# Side-chain swaps in a nanobody against an ArnR1-like winged helix-turn-helix protein

Target, an ArnR1-like winged helix-turn-helix domain-containing protein from Thermoplasmata: MEEGFIISNKIRKAVFIEIASGEKSLSRMIKKHHLIEQAAKNAIEELKEHGLIEEKEDGYVLTELGKKIYGKLKGSETL

Starting binder, a nanobody (VHH): EVQLVESGGGLVQPGRSLTLSCAASGFSIEFDTSGWYRQAPGKQRELVAAILLEFTKYADSVKGRFTISRDNAKNSIYLQMNSLRPEDTALYYCAIKDTGGYGGSPSPSKIYWGQGTQVTVSS

In silico complex, binder last:
């Protein structure tokens, strides 16, 4: 499904996996990985648009589709 | 120029431990899958362990015994190999799968390989 979309961009890949690992704060992701802020914001918007993450009151989380795709990435030969 | 340099192999008795190291230069490993592969004589190369950000993945034959880790500051990956068995005897390679780009355009993937380090587990 969306595996190729996630892994085709290094910043999108990093942001997705951080959120899947429980990181809710974009600012901490940016600082941790030394990301350009606009690139990280673009990654967030693309992941939301593809239905992989959603914004809650305290930050970003995976959707049910996002959780399914994360499970596939962990178990697939893509890794 | 991308270079991967493995070290830490050797001859050890069954039940002992080794730590393999792979130092990468010419390429930052932070956002790409890094891994250890092995090839025993007469066998095909097989995945041993892989790491991508928070993901880790292991071959069934090594789960619970081997641990992969990464140090971004040293641009290095490691394989801690515990409870070694004769069937772990192989030439161990590190590899990095360079996937994706930083912009909006996708980049073709390619794999960088090290030269390998020999691990021999024998009485």

The site on the target is mostly helical. The binder's CDR1 and CDR3 meet a basic patch around target Lys10 and Lys13, while CDR2 lies across target Ala14 and Ile17 and reaches the C-terminal stretch ending at Leu79. Numbering is sequential along each chain and follows no antibody scheme.

Every structure and binding outcome here comes from computation rather than experiment. The variants form a ranked series, in which each step makes one swap in the best design so far and is compared with that design.

## Step 1: P106S

P106S replaces binder Pro106, a CDR3 residue that only grazes target Ser8. In the presence of this swap, predicted binding appears diminished, and proline stays. The variant has no reliable pose, so contacts cannot explain the result. Proline's rigid ring may help to shape the loop.

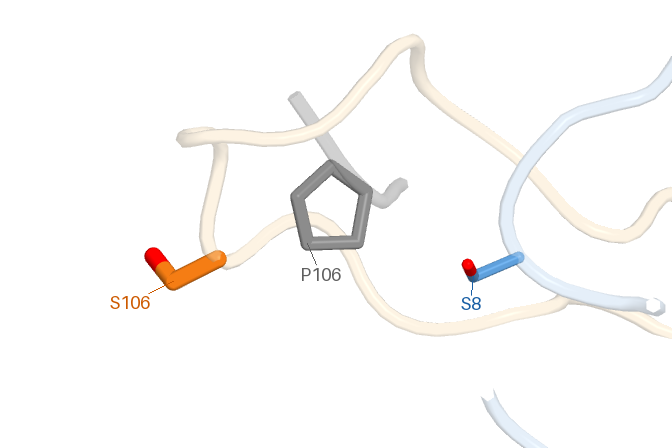
P106S is overlaid on the earlier pose beside target Ser8, with the old side chain gray, the new one orange and the target blue. These views use one predicted model apiece and draw its polar contacts as dashes; the text counts only contacts that most of the models share.

## Step 2: K57W

K57W puts tryptophan in CDR2, where binder Lys57 hydrogen-bonds to the backbone of target Ser76. Provided this swap is present, the binder's hold is expected to loosen, so lysine is kept. The variant cannot be placed on the target with certainty. A bulky indole may fit poorly against the target's C-terminal stretch.

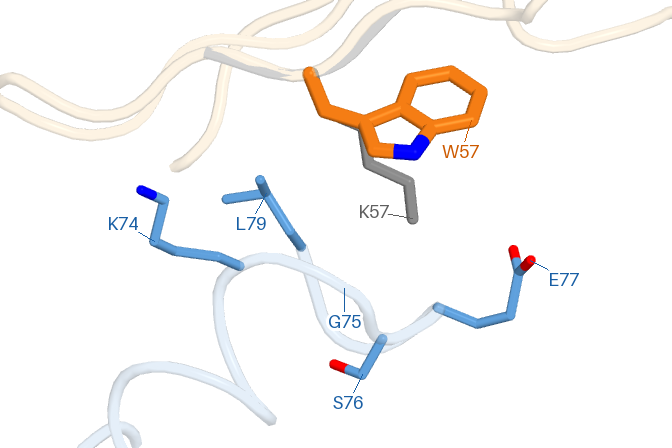
K57W is overlaid on the earlier pose near target Lys74, Ser76, Glu77 and Leu79.

## Step 3: D32F

D32F replaces binder Asp32 in CDR1, which forms salt bridges with target Lys10 and Lys13. The swap probably leaves the binder binding less tightly, as modelled, and is dropped. No dependable pose emerges. A likely reason is that phenylalanine offers the lysines no countercharge.

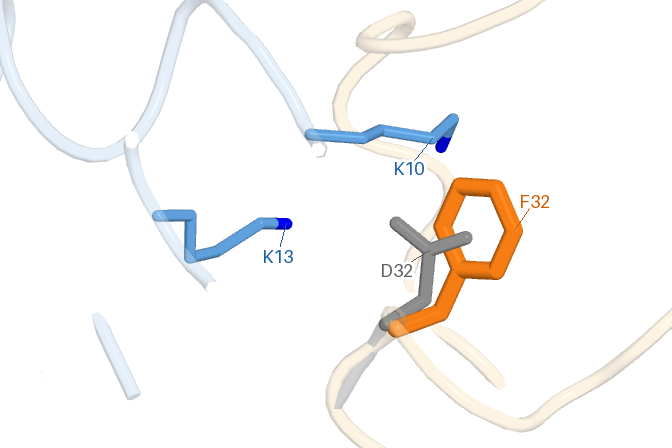
D32F is overlaid on the earlier pose beside target Lys10 and Lys13.

## Step 4: T99Y

T99Y changes binder Thr99 in CDR3, which rests against target Ile7 and hydrogen-bonds through its backbone to Lys10 and Lys13. If tyrosine is built in here, the target is predicted to find the binder a looser partner, so threonine stays. The new contacts are uncertain, but the large ring may displace a backbone that must lie close to the lysines.

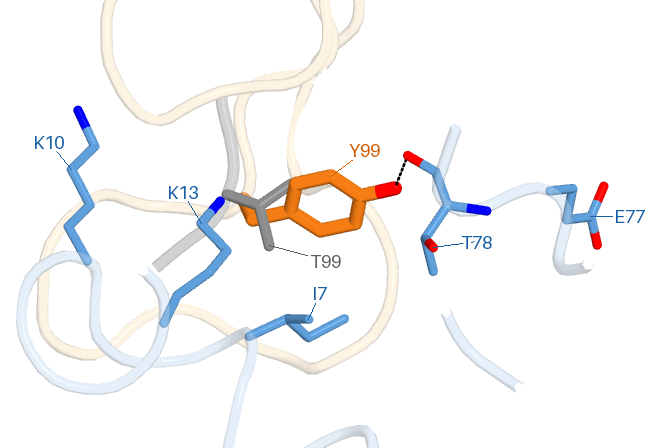
T99Y is shown with target Ile7, Lys10, Lys13, Glu77 and Thr78.

## Step 5: F55I

F55I replaces binder Phe55 in CDR2, whose ring lies against target Lys74 and Leu79. For this binder, the swap greatly helps predicted binding, and it is carried forward.

Ile55 keeps those contacts and also reaches target Ile17 and Tyr70. Elsewhere, binder Lys97 gains a hydrogen bond to the backbone of target Leu79. The compact, branched side chain probably fits the hydrophobic surface between the target's helices better than a flat ring does.

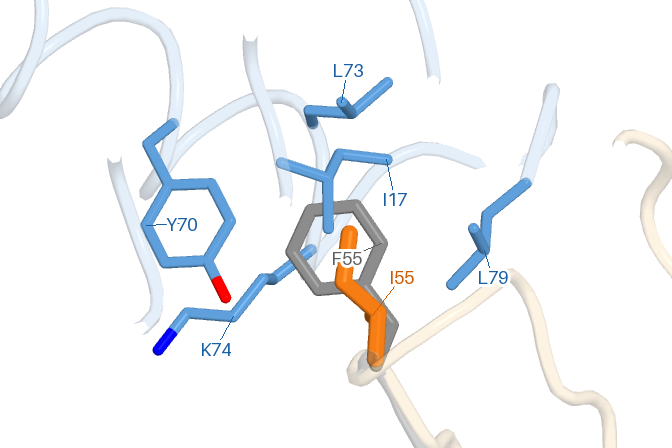
F55I is shown among target Ile17, Tyr70, Leu73, Lys74 and Leu79.

## Step 6: G101T

G101T adds a side chain at binder Gly101 in CDR3, whose backbone hydrogen-bonds to the backbone of target Ser8 and Lys10. The binder carrying this swap outperforms the best design so far in computed binding and takes its place.

Thr101 makes the same bonds, so contacts do not explain the gain. Threonine allows fewer backbone conformations than glycine and may hold the loop nearer its bound shape.

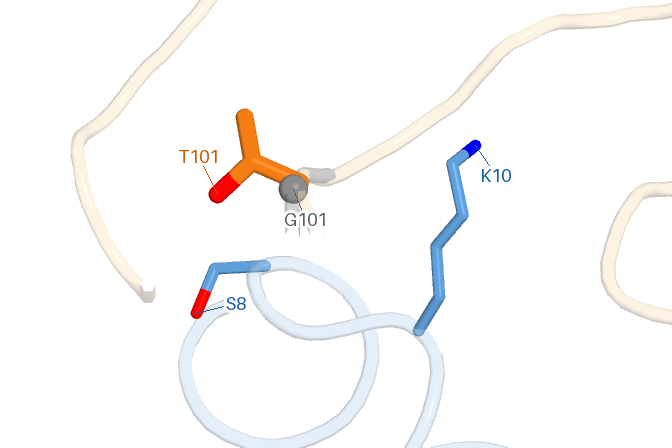
G101T is shown beside target Ser8 and Lys10.

## Step 7: I55D

I55D puts a carboxylate where binder Ile55 touches target Ile17, Tyr70, Lys74 and Leu79. With aspartate present, modelled binding appears diminished, and isoleucine is retained.

Asp55 hydrogen-bonds to target Tyr70 but gives up the packing. Binder Leu52 also loses contact with target Lys13, and binder Glu54 with target Ser21. The new bond probably cannot repay the cost of placing a charge on a largely nonpolar surface.

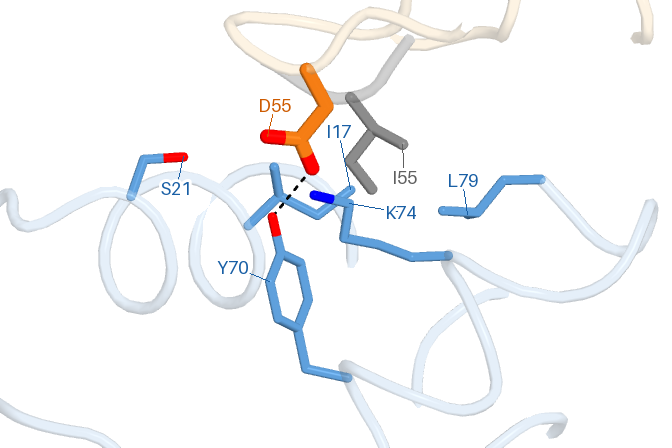
I55D is shown with target Ile17, Ser21, Tyr70, Lys74 and Leu79.

## Step 8: Y102T

Y102T shrinks binder Tyr102 in CDR3, which leans on target Lys10 and Ile11. Provided threonine sits here, the predicted hold loosens, so tyrosine stays. Thr102 still touches Lys10 but no longer Ile11, suggesting that the ring supplies the reach to cover both.

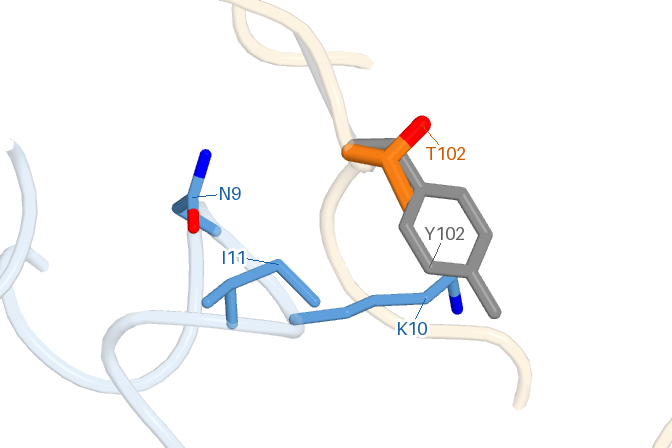
Y102T is shown beside target Asn9, Lys10 and Ile11.

## Step 9: E54Q

E54Q neutralizes binder Glu54 in CDR2, which touches target Ser21, forms a salt bridge with Lys32 and lies near the like charge of Glu18. By prediction, the swap probably leaves the binder gripping the target more tightly, and it is carried forward.

Gln54 keeps the Ser21 contact, while both the salt bridge and the close approach of negative charges disappear. Relief from repulsion by Glu18 apparently outweighs the lost attraction to Lys32.

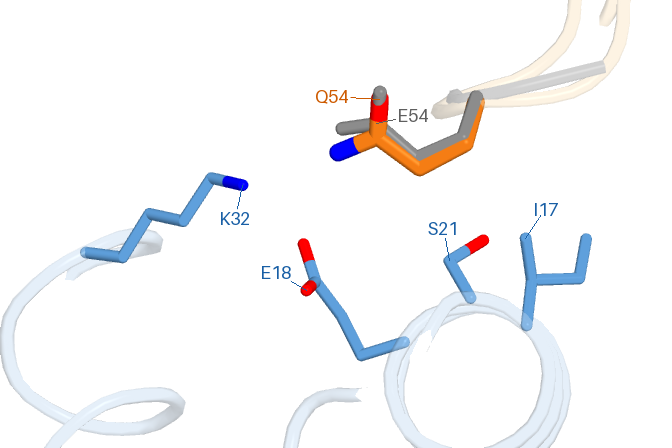
E54Q is shown with target Ile17, Glu18, Ser21 and Lys32.

## Step 10: F31N

F31N replaces binder Phe31 in CDR1, which nestles among target Lys10, Ile11, Ala14, His33 and Leu35 and hydrogen-bonds through its backbone to Lys13. If asparagine is introduced, the target is expected to find the binder a far looser partner. Phenylalanine stays.

Asn31 retains only the backbone bond, and binder Gly100 loses its bond to target Lys10. The small polar amide probably leaves a hydrophobic pocket unfilled, with effects that spread to CDR3.

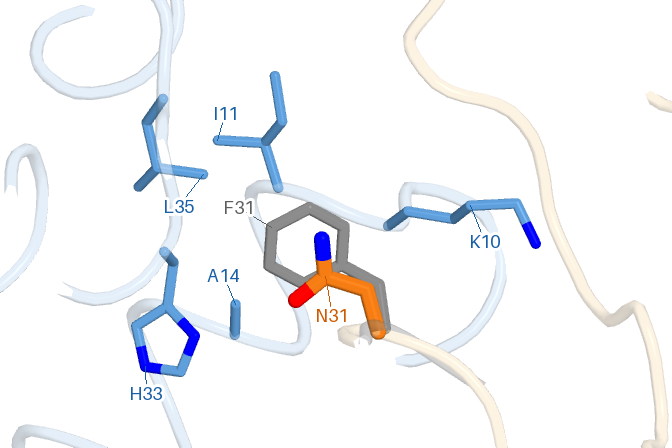
F31N is shown among target Lys10, Ile11, Ala14, His33 and Leu35.

## Step 11: E30R

E30R reverses the charge of binder Glu30 in CDR1, which touches and hydrogen-bonds to target His33. For this binder, the swap is about neutral for predicted binding and is not adopted. Arg30 keeps these interactions and adds a hydrogen bond to the backbone of target Lys32. A long polar side chain of either charge seems to serve here.

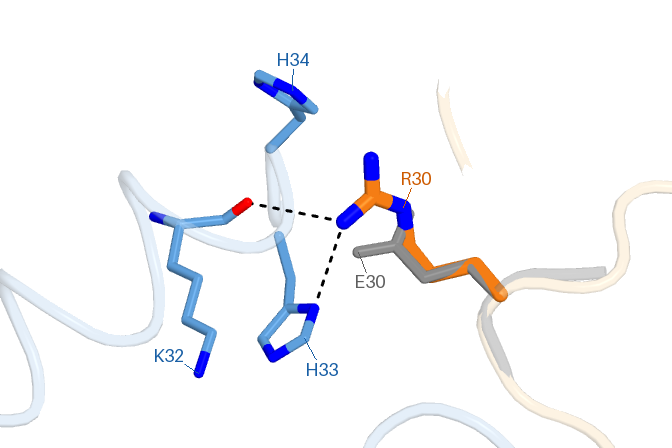
E30R is shown beside target Lys32, His33 and His34.

## Step 12: T101G

T101G restores glycine at binder Thr101, which pairs backbone to backbone with target Ser8 and Lys10. This variant underperforms the best design so far in modelled binding, so threonine remains.

Gly101 preserves the pairing. Binder Lys97 gains a hydrogen bond to the backbone of target Leu79, while binder Glu30 stops packing against target His33. The result agrees with step 6 and again suggests a benefit from a less flexible loop.

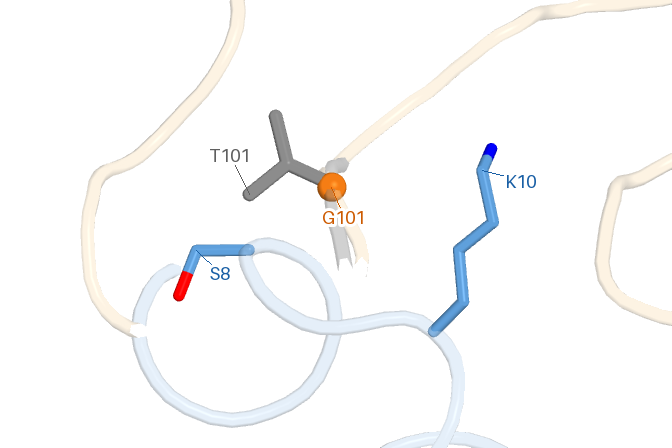
T101G is shown beside target Ser8 and Lys10.

## Step 13: G100Q

G100Q replaces binder Gly100 in CDR3, whose backbone hydrogen-bonds to target Lys10. In the presence of glutamine, computed binding appears sharply diminished, and glycine is kept.

Gln100 makes no lasting contact with the target. Binder Thr99 shifts from target Ile7 to Ser8 and trades its backbone bond to Lys13 for a side-chain one, and binder Glu30 loses its packing against target His33. The loop may need a tight fit or a backbone conformation that glycine permits at position 100.

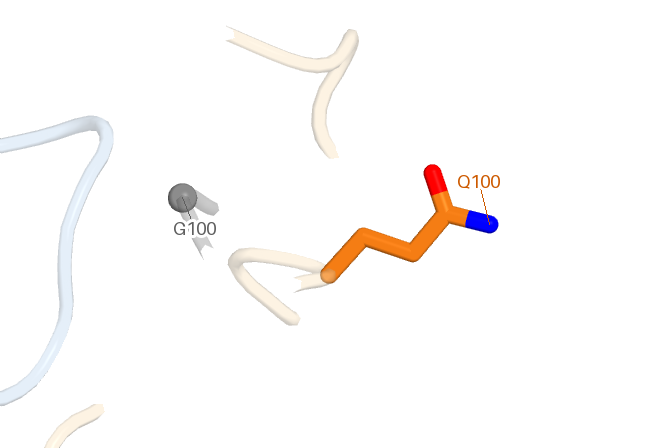
G100Q is shown with the old binder overlaid on the new pose and no target residue near enough to draw.

## Step 14: K57N

K57N shortens binder Lys57, which now touches target Leu79 as well as bonding to the backbone of Ser76. With asparagine in place, the binder's grip is expected to hold about steady, and the swap is not adopted.

Asn57 keeps the Leu79 contact without the hydrogen bond, and binder Ala50 also comes against Leu79. The bond and the charge thus seem dispensable, which points to bulk as tryptophan's problem in step 2.

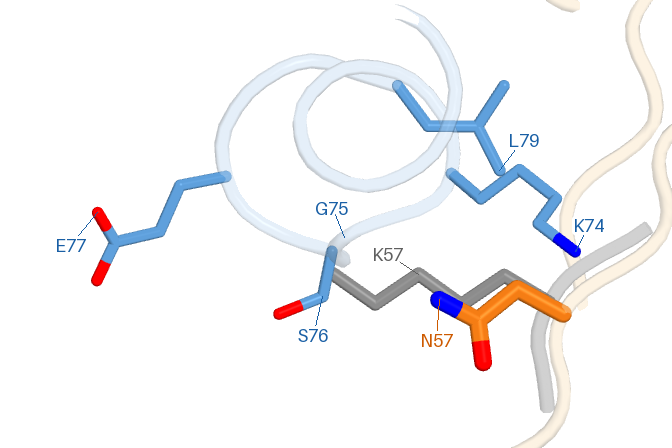
K57N is shown near target Lys74, Ser76, Glu77 and Leu79.

## Step 15: D32L

D32L exchanges binder Asp32, the salt-bridge partner of target Lys10 and Lys13, for a nonpolar residue of similar shape. The swap probably leaves the binder far less tightly bound, as computed, and is dropped. No trustworthy pose is found, but the result suggests that shape cannot substitute for charge here.

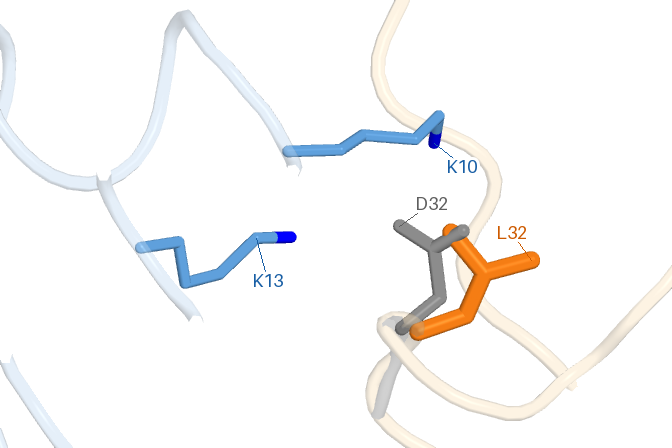
D32L is overlaid on the earlier pose beside target Lys10 and Lys13.

## Step 16: L53V

L53V trims binder Leu53 in CDR2, which covers target Ala14 and Ile17. If valine is built in, the target is predicted to find the binder a looser partner, so leucine stays. Val53 touches only Ile17 and is probably too short to fill the space over the small Ala14.

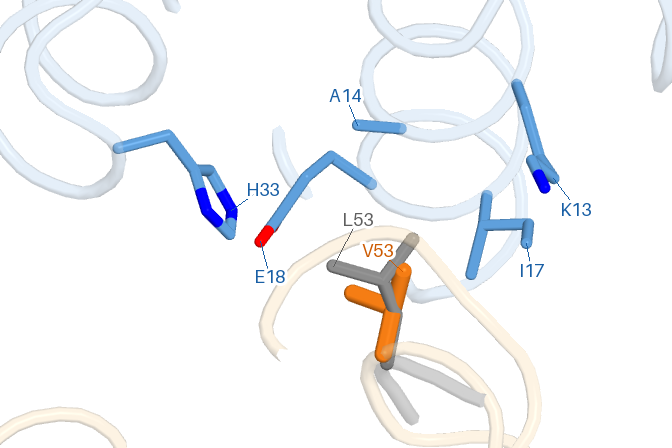
L53V is shown with target Lys13, Ala14, Ile17, Glu18 and His33.

## Step 17: D32T

D32T places a small, neutral, polar residue where binder Asp32 pairs with target Lys10 and Lys13. For this binder, the swap severely hinders predicted binding, and aspartate remains.

Thr32 has no stable target contact. Binder Gln54 gains a hydrogen bond to target Ser21, but binder Glu30 and Phe31 lose packing against target His33 and Leu35, respectively, and binder Gly100 loses its bond to target Lys10. Since aromatic, aliphatic and polar replacements all fare worse, the negative charge is probably what matters.

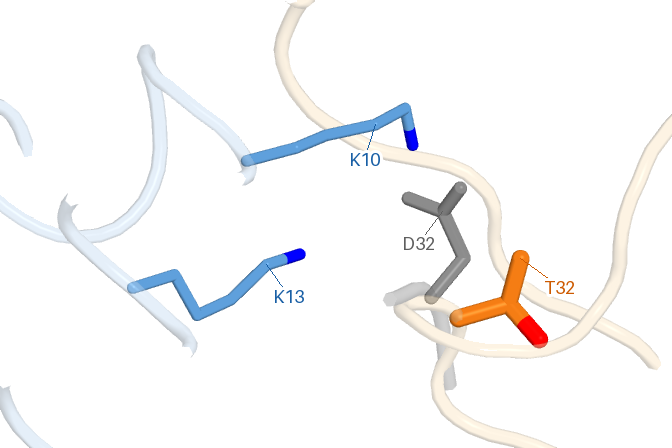
D32T is shown beside target Lys10 and Lys13.

## Step 18: D98T

D98T replaces binder Asp98 in CDR3, which forms a salt bridge with target Lys10. The binder carrying it falls short of the best design so far in predicted binding, so aspartate is kept.

Thr98 does not consistently reach the target, and binder Glu30 and Phe31 again lose packing against target His33 and Leu35. Target Lys10 seems to favor an acidic partner from CDR3 as well as from CDR1.

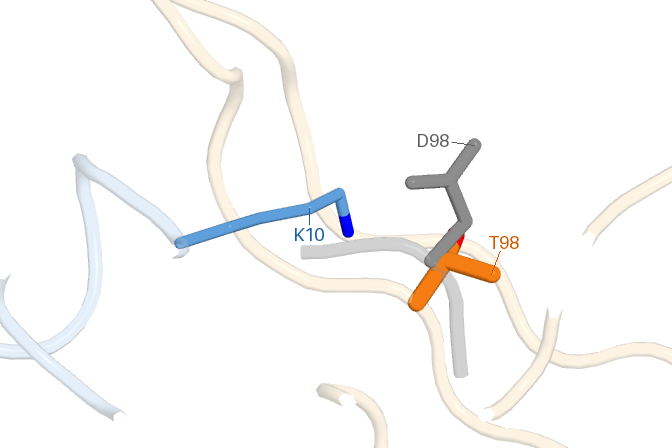
D98T is shown beside target Lys10.

## The design with E54Q, F55I and G101T

Best design overall: EVQLVESGGGLVQPGRSLTLSCAASGFSIEFDTSGWYRQAPGKQRELVAAILLQITKYADSVKGRFTISRDNAKNSIYLQMNSLRPEDTALYYCAIKDTGTYGGSPSPSKIYWGQGTQVTVSS

This design ranks far above the start in predicted binding, and its interface is modelled with confidence.

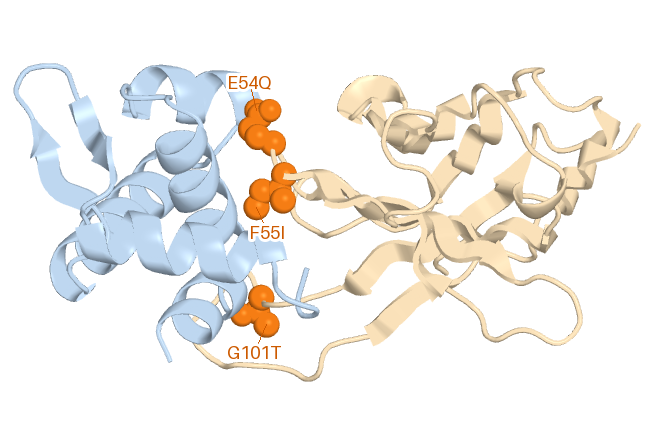
The final complex is shown with the target pale blue, the binder pale orange and the side chains from E54Q, F55I and G101T as orange spheres.

## What this target wants from a binder

Around target Lys10 and Lys13, the predictions favor carboxylates at binder positions 32 and 98, together with a CDR3 backbone close enough to hydrogen-bond. Among the residues tried, that loop does best with Thr99, Gly100, Thr101 and Pro106.

On the nonpolar surfaces, they favor side chains matched to the space. Binder Phe31 fills the pocket by target Ala14 and His33, binder Tyr102 reaches target Ile11, and binder Leu53 spans target Ala14 and Ile17. Binder position 55 does best with a branched aliphatic residue between target Ile17, Tyr70 and Leu79.

Near target Glu18, a neutral amide at binder position 54 is preferred to an acid. Binder position 30 tolerates either charge, and position 57 accepts lysine or asparagine. The predictions argue against neutralizing binder Asp32 or Asp98, adding bulk at 57, 99 or 100, shortening 31, 53 or 102, and placing an acid at 55.